A glutamine on a helix of thioredoxin, a small redox protein here taken from Actinomycetes, stood out at this site because the starting nanobody (VHH) reached it with several hydrogen bonds at once.

Target sequence: MSDHATVTVTDDSFQDDVVSSNKPVLVDFWATWCGPCKMVAPVLEEIAKDHGDALTIAKLDVDANPETARAFQVTSIPTLILFQNGEATKRIVGAKSKSALLRELDGVV

Starting nanobody: QVQLVESGGGLVQPGRSLRLSCAASGYTSDILQMAWYRQAPGKQRELVASISRSGSTYYADSVKGRFTISRDNGKNTVYLQMNSLKPEDTAVYYCNVQYGQYWGQGTQVTVSS

A model of the two together, with the target as the first chain:
């Protein structure tokens, strides 16, 4: 297992996982039925391995955790939301290549 | 439209206390998180305290032991009890809900002799 594996977050753990983090947290809103989410997952695992000292990659299943998905008005998946210092600061909608995601995270990683 | 109304700011002497309140209205879903941020002139806004719907709390190191965040879920209201105030606590305090999605107008807190 990688030292910088992705972490699972839930409706109940979200504040603790996001607000208490010493690093920016990129949360992947996904579901098991979502084909594009499956394409993004290995890219996110690579980023977690390469940049885990600067960024935490978290995953939230929208079917199991509807309260958080609703709170951020996540109406399509995958949606990635970056949290910094307790605030949502960037939203990335749709499946993206590794290079596109790293470009969106410029200044973070 | 979500509206946040802060109250309770003011001018106080060092060592004194203030209690801030912020009522949230105009939303259609549960408020999962409520928080207080502050911004001093020329500085970036910083998170002071955060509280989840279940009551789990977070505090910045600079305020731990002096400030207490609480919420009344029935009134969708968040409070910040600020004890042992210091001049470095001087800032505009902003109510926030849902991890930065909605913000109040801010209330000034000034701690000075």

This glutamine, the target's Gln15, faced the binder's CDR2. Beside it lay a hydrophobic patch of Phe14, Val19, Phe72 and Phe83, which met CDR3. The target's acidic Glu67 and Glu87 paired with the binder's Arg53 and Arg45, respectively. Residues are numbered sequentially along each chain, not by an antibody scheme.

Each variant was made from the best design so far and compared with it. All structures and changes in binding described here were computed, and none was measured.

## Variant 1: Y99D

The binder's Tyr99, in CDR3, packed against the target's Phe14, Gln15, Val19, Phe72 and Phe83, and hydrogen-bonded to the backbones of Gln15 and Ala88. With Y99D, the model judged binding far less likely and found no reliable pose. Aspartate is short and charged, so it probably left the patch unfilled while being costly to strip of water.

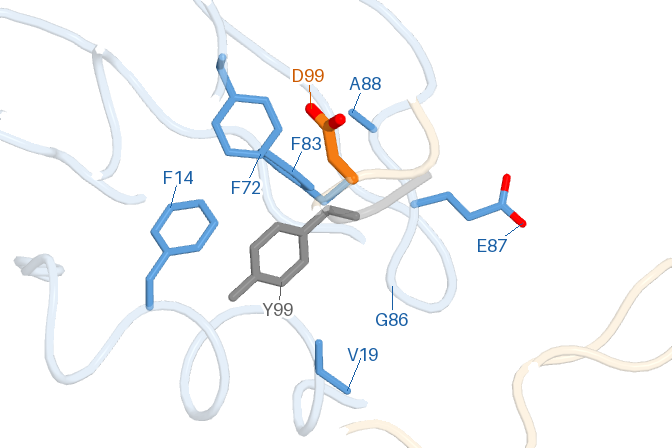
Y99D overlaid on the earlier pose near Phe14, Val19, Phe72 and Phe83, with the old side chain gray, the new one orange and target residues blue. In every panel, a dashed line is a polar contact in that particular model; only those that persist from model to model count as bonds in the text.

## Variant 2: I51V

I51V shortened a CDR2 residue whose backbone hydrogen-bonded to the target's Gln15. The predicted likelihood of binding was essentially unchanged, and isoleucine stayed. Valine made the same bond, as expected for a main-chain contact when one branched side chain replaces another.

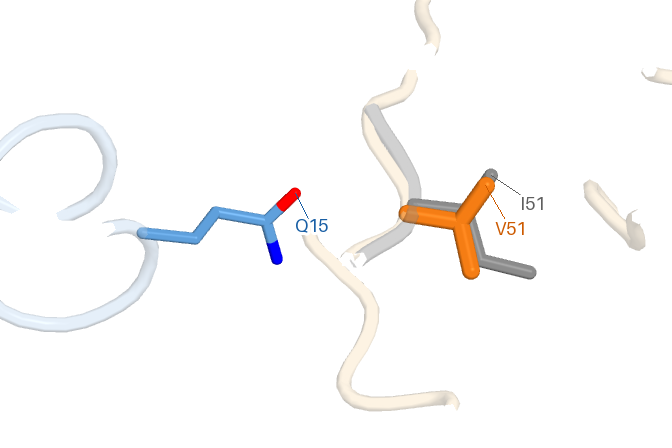
I51V beside the target's Gln15.

## Variant 3: Y99E

Y99E put glutamate in place of the tyrosine covering the target's hydrophobic patch. This variant was far less likely to bind, by the model, and could not be placed with confidence. Glutamate reaches farther than aspartate, but presumably still offered a charge where a broad ring had fitted.

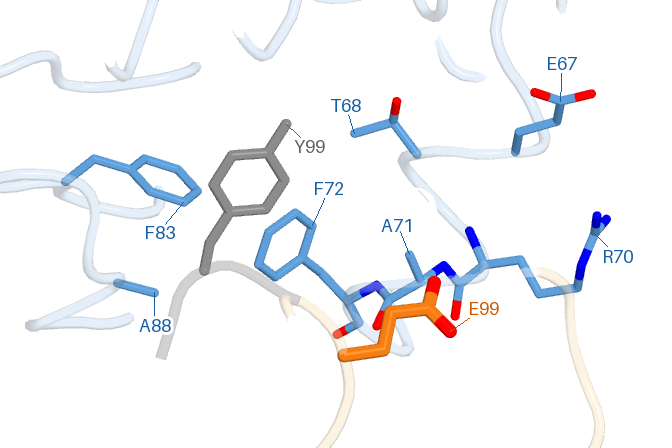
Y99E overlaid on the earlier pose, with the target's Ala71, Phe72, Phe83 and Ala88.

## Variant 4: R53S + Q98N

The binder's Arg53, in CDR2, formed a salt bridge with the target's Glu67, while Gln98 in CDR3 only grazed Ala71 and Phe72. The model rated R53S + Q98N much less likely to bind. No dependable pose emerged. Losing the charge pair is a plausible cause, although the shorter residue at 98 may also have mattered.

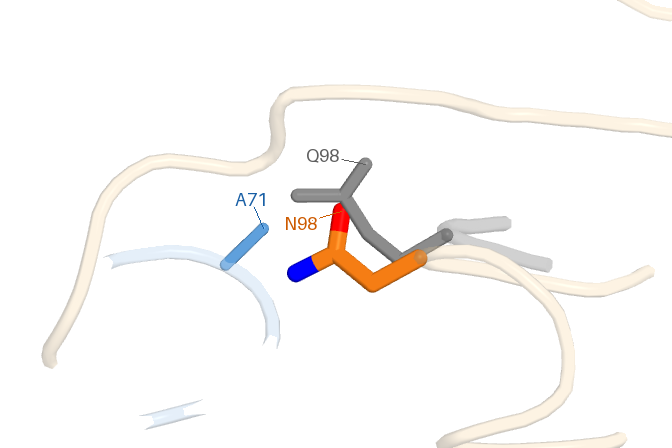
Q98N near the target's Ala71.

## Variant 5: S52K

S52K replaced a CDR2 serine that lay against the target's Gln15 and bonded to it through the backbone. Binding became far less likely in the model, with no convincing arrangement of the complex. Despite the target's nearby aspartates, a long lysine may have been too much for a loop sitting so close to Gln15.

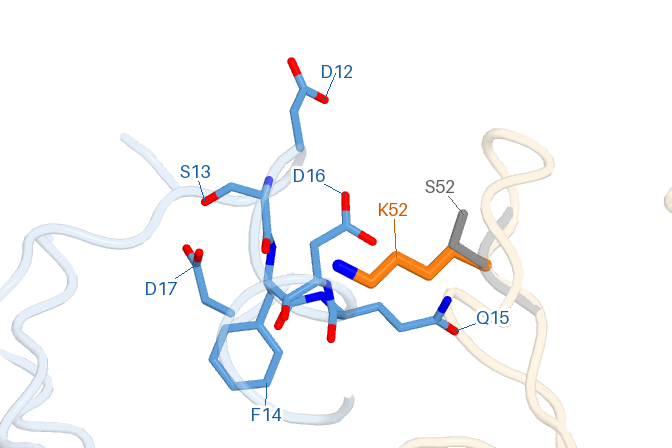
S52K overlaid on the earlier pose, with the target's Asp12, Gln15, Asp16 and Asp17.

## Variant 6: S52N + T57E

S52N + T57E changed that same serine together with CDR2's Thr57, which only brushed the target's Gln15. By the model, the pair was less likely to bind. Asn52 kept the serine's contacts and Glu57 remained marginal, but the binder's Ser56 lost its hydrogen bond to Asp16. Either extra bulk or a negative charge near an acidic surface could have been responsible.

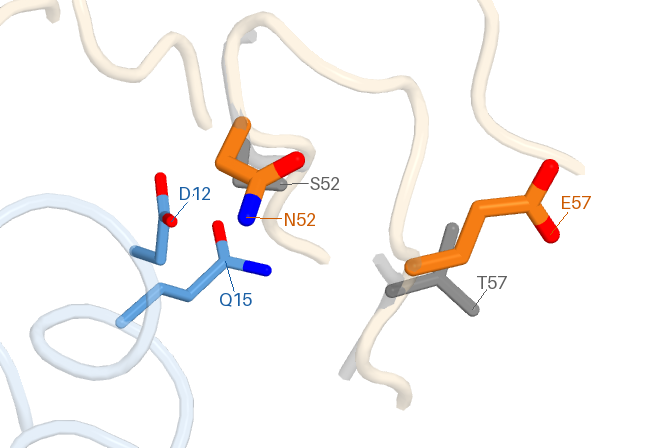
S52N + T57E with the target's Asp12 and Gln15.

## Variant 7: Q33S

Q33S trimmed a CDR1 glutamine that had only slight contact with the target's Gln15. The predicted chance of binding fell. Serine was equally peripheral, yet the binder's Ser52 and Ser56 lost their backbone bonds to Gln15, and Tyr58 no longer packed on Val19. Gln33 may therefore have helped hold CDR2 in position.

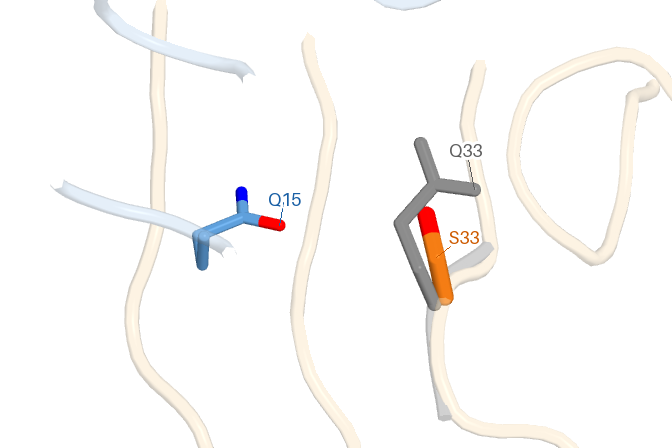
Q33S near the target's Gln15.

## Variant 8: Y58I + Y102V

The binder's Tyr58, in CDR2, rested on the target's Val19 and Ser20, and Tyr102 in CDR3 hydrogen-bonded to Gln73. Y58I + Y102V was more likely to bind, by the model, and became the best design so far, carrying both mutations forward.

Ile58 packed against Gln15, Asp16 and Val19, whereas Val102 made no lasting contact. The binder's Tyr99 gained packing on Val18, while Ser52 stopped packing on Gln15 and Ser56 lost its bond to Asp16. A compact, branched side chain at 58 may have let the surfaces settle together better, but neither mutation was tested alone.

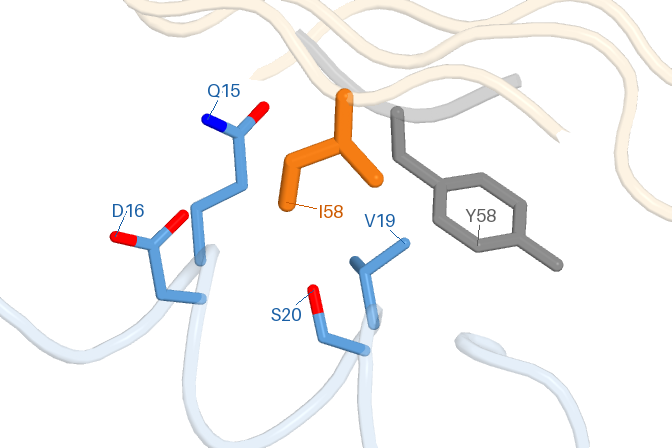
Y58I with the target's Gln15, Asp16, Val19 and Ser20.

## Variant 9: S52H + T57V

In the updated binder, Ser52 held the target's Gln15 through its backbone, and Thr57 hardly touched it. S52H + T57V lowered the modelled likelihood of binding. His52 kept the bond and added packing on Gln15, Val57 stayed marginal, and Ser56 regained its bond to Asp16. However, Tyr99 lost contact with Val18, suggesting that gains around CDR2 came at the expense of the fit at the hydrophobic patch.

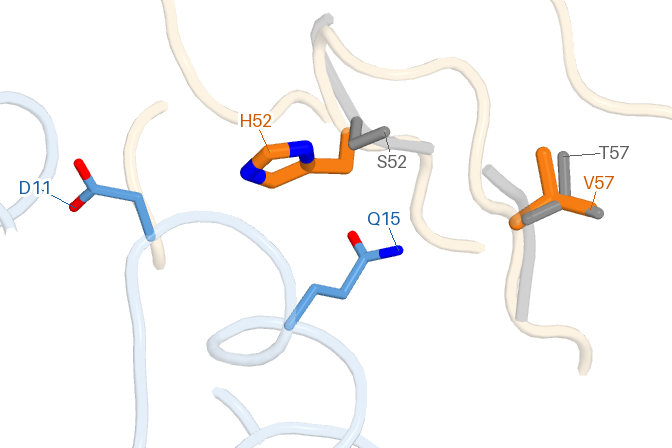
S52H + T57V with the target's Asp11 and Gln15.

## Variant 10: S52Q + I58W

S52Q + I58W enlarged both the serine bonded to the target's Gln15 and the isoleucine lying on Gln15, Asp16 and Val19. The model found this variant far less likely to bind and gave it no trustworthy pose. Either substitution could have crowded CDR2 against the helix.

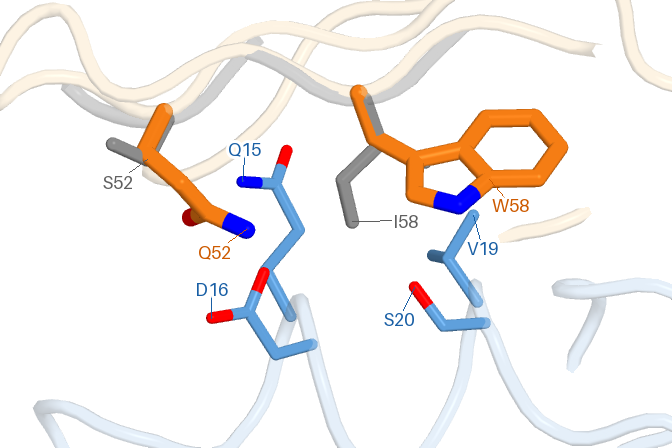
S52Q + I58W overlaid on the earlier pose, with the target's Gln15, Asp16, Val19 and Ser20.

## Variant 11: R53N + Q101W

The binder's Arg53 paired with the target's Glu67, and Gln101 in CDR3 hydrogen-bonded to the backbone of Ala71. For R53N + Q101W, the computed likelihood of binding dropped sharply, and the pose was uncertain. Asparagine cannot form a salt bridge, and tryptophan is much bulkier than glutamine, so either or both may have done the damage.

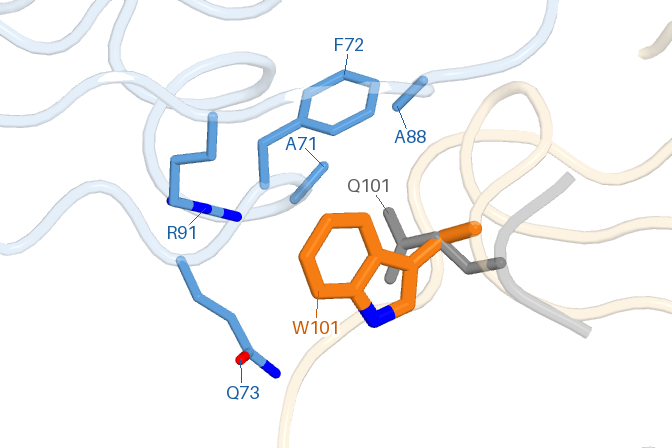
Q101W among the target's Ala71, Phe72, Gln73, Ala88 and Arg91.

## Variant 12: S50Y

S50Y exchanged a CDR2 serine, hydrogen-bonded to the target's Gln15, for tyrosine. Binding was predicted to be far less likely, and no reliable complex resulted. Tyrosine also has a hydroxyl, but carries it at the far end of a ring that probably did not fit here.

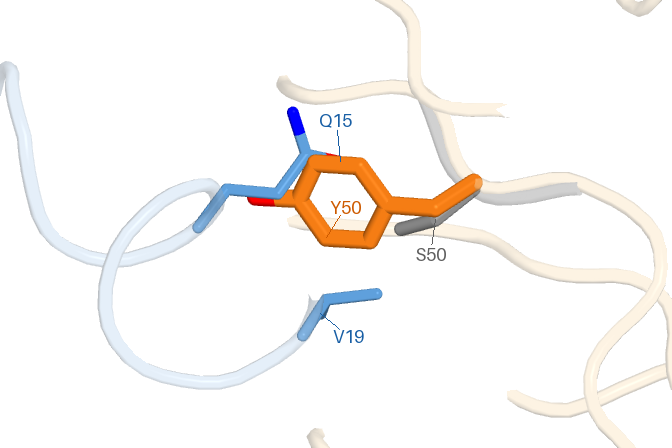
S50Y overlaid on the earlier pose near the target's Gln15 and Val19.

## Variant 13: Y99S

The binder's Tyr99 now covered the target's Val18 as well as Phe14, Gln15, Val19, Phe72 and Phe83, and shared a backbone bond with Ala88. Y99S left the nanobody much less likely to bind, by the model, with no settled pose. Since serine is neutral, unwelcome charge could not explain every loss at 99. The missing ring was the likelier common cause.

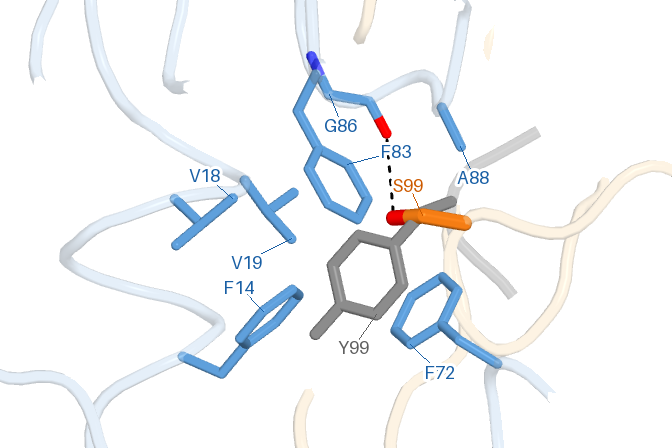
Y99S with the target's Phe14, Val18, Val19, Phe72 and Phe83.

## Variant 14: I58N + Q98N

I58N + Q98N altered the isoleucine packed on the target's Gln15, Asp16 and Val19, and the glutamine at the fringe of Ala71 and Phe72. The model put the chance of binding far lower and could not position the binder confidently. A polar residue may suit Val19 poorly, but Q98N also appeared in variant 4, so it could have contributed to both losses.

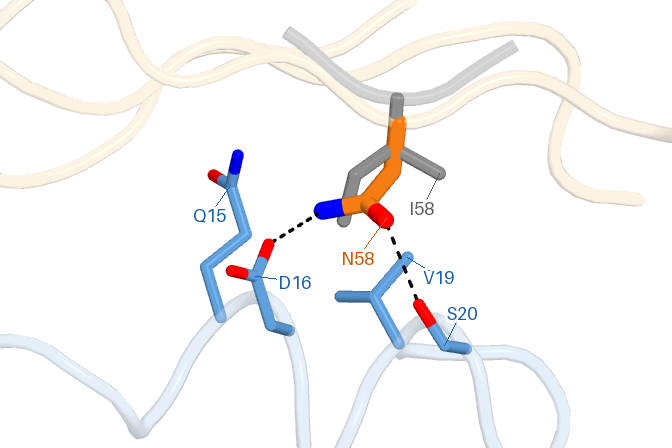
I58N with the target's Gln15, Asp16, Val19 and Ser20.

## Variant 15: Y99Q + Q101Y

Y99Q + Q101Y swapped the CDR3 tyrosine on the target's hydrophobic patch with the glutamine bonded to Ala71's backbone. By the model, binding was far less likely, and no clear pose was found. A ring two positions along apparently could not stand in for Tyr99, although losing Gln101 may have carried its own cost.

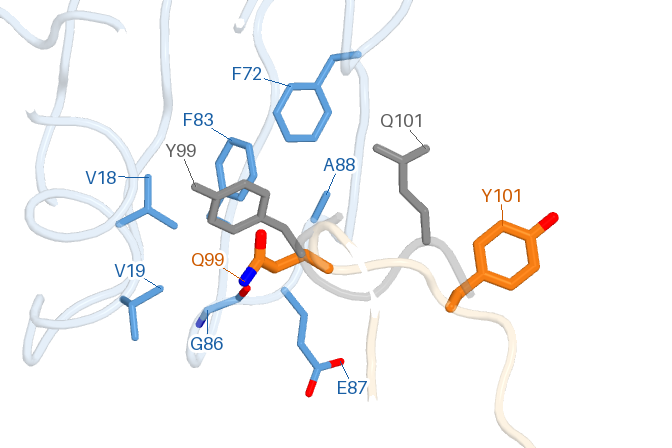
Y99Q + Q101Y overlaid on the earlier pose, with the target's Val18, Val19, Phe72 and Phe83.

## Variant 16: R53K

R53K substituted lysine for the CDR2 arginine that formed a salt bridge with the target's Glu67. The model judged it more likely to bind, and it was kept as the best design so far. Lys53 made the same salt bridge, so the contacts do not explain the gain. Its slimmer, flexible side chain may have met the glutamate more easily.

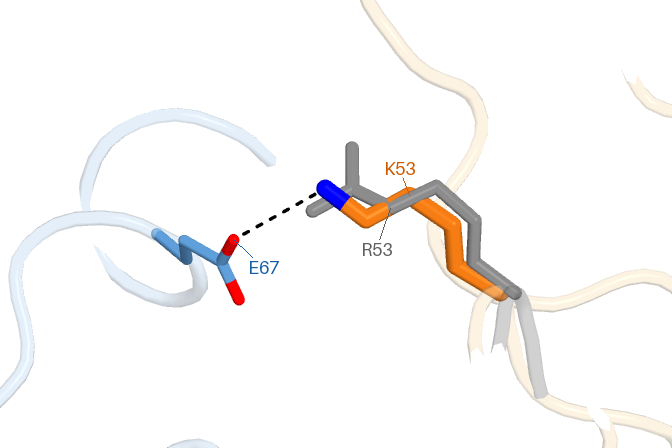
R53K beside the target's Glu67.

## Variant 17: S50L

S50L placed leucine where the binder's Ser50 hydrogen-bonded to the target's Gln15. This variant came out far less likely to bind in the model and lacked a credible pose. Leucine adds bulk and has no side-chain group to make that bond, and both features probably counted against it.

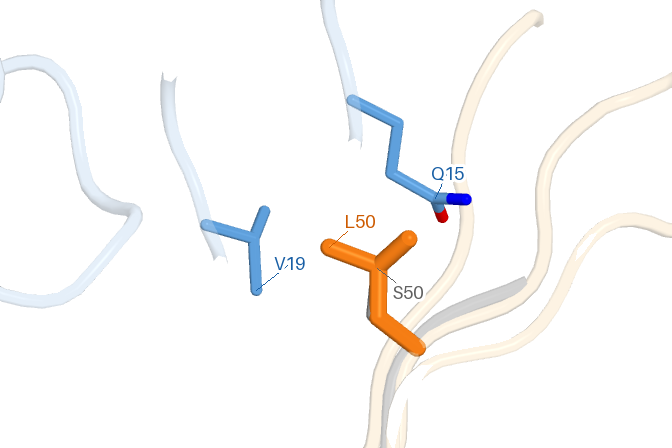
S50L overlaid on the earlier pose near the target's Gln15 and Val19.

## Variant 18: S50H

S50H replaced the same serine, the partner of the target's Gln15, with histidine. The predicted likelihood of binding fell steeply, and the binder's placement was unresolved. Histidine can form hydrogen bonds, so its result, alongside those for tyrosine and leucine, pointed to limited room at 50.

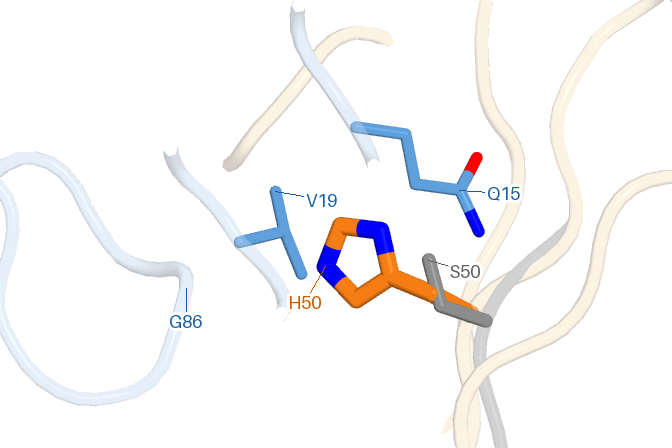
S50H with the target's Gln15, Val19 and Gly86.

## The best design and what the target favors

The best design overall carried R53K + Y58I + Y102V. By the model, it was far more likely to bind than the starting nanobody, and its interface was predicted with confidence.

Final sequence: QVQLVESGGGLVQPGRSLRLSCAASGYTSDILQMAWYRQAPGKQRELVASISKSGSTIYADSVKGRFTISRDNGKNTVYLQMNSLKPEDTAVYYCNVQYGQVWGQGTQVTVSS

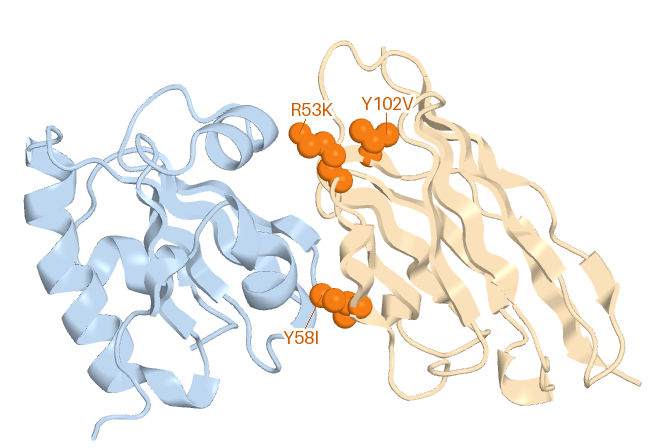
The whole final complex, with the target pale blue, the binder pale orange and side chains that differ from the start as orange spheres.

The predictions favored a large aromatic residue at binder position 99, where tyrosine covered the target's Phe14, Val18, Val19, Phe72 and Phe83. Around the target's Gln15, they favored small serines at 50 and 52, backbone hydrogen bonds from 51, 52 and 56, and the supporting Gln33. Isoleucine suited position 58 beside Val19, with the caveat that it arrived together with Val102. Opposite the target's Glu67, they favored a positive charge at 53, with lysine ahead of arginine.

The binder's Gln101 bonded to Ala71's backbone and was only replaced alongside other mutations. Leu32 on Glu67 and Ala71, and the framework residues Tyr37, Arg45 and Trp103 around Glu87, completed the interface but were never varied.

The changes to avoid, according to the predictions, were charged or small polar residues at 99 and larger side chains at 50 or 52. Paired mutations also cautioned, less conclusively, against removing the charge at 53, shortening Gln98, placing tryptophan or asparagine at 58, and adding an aromatic ring at 101.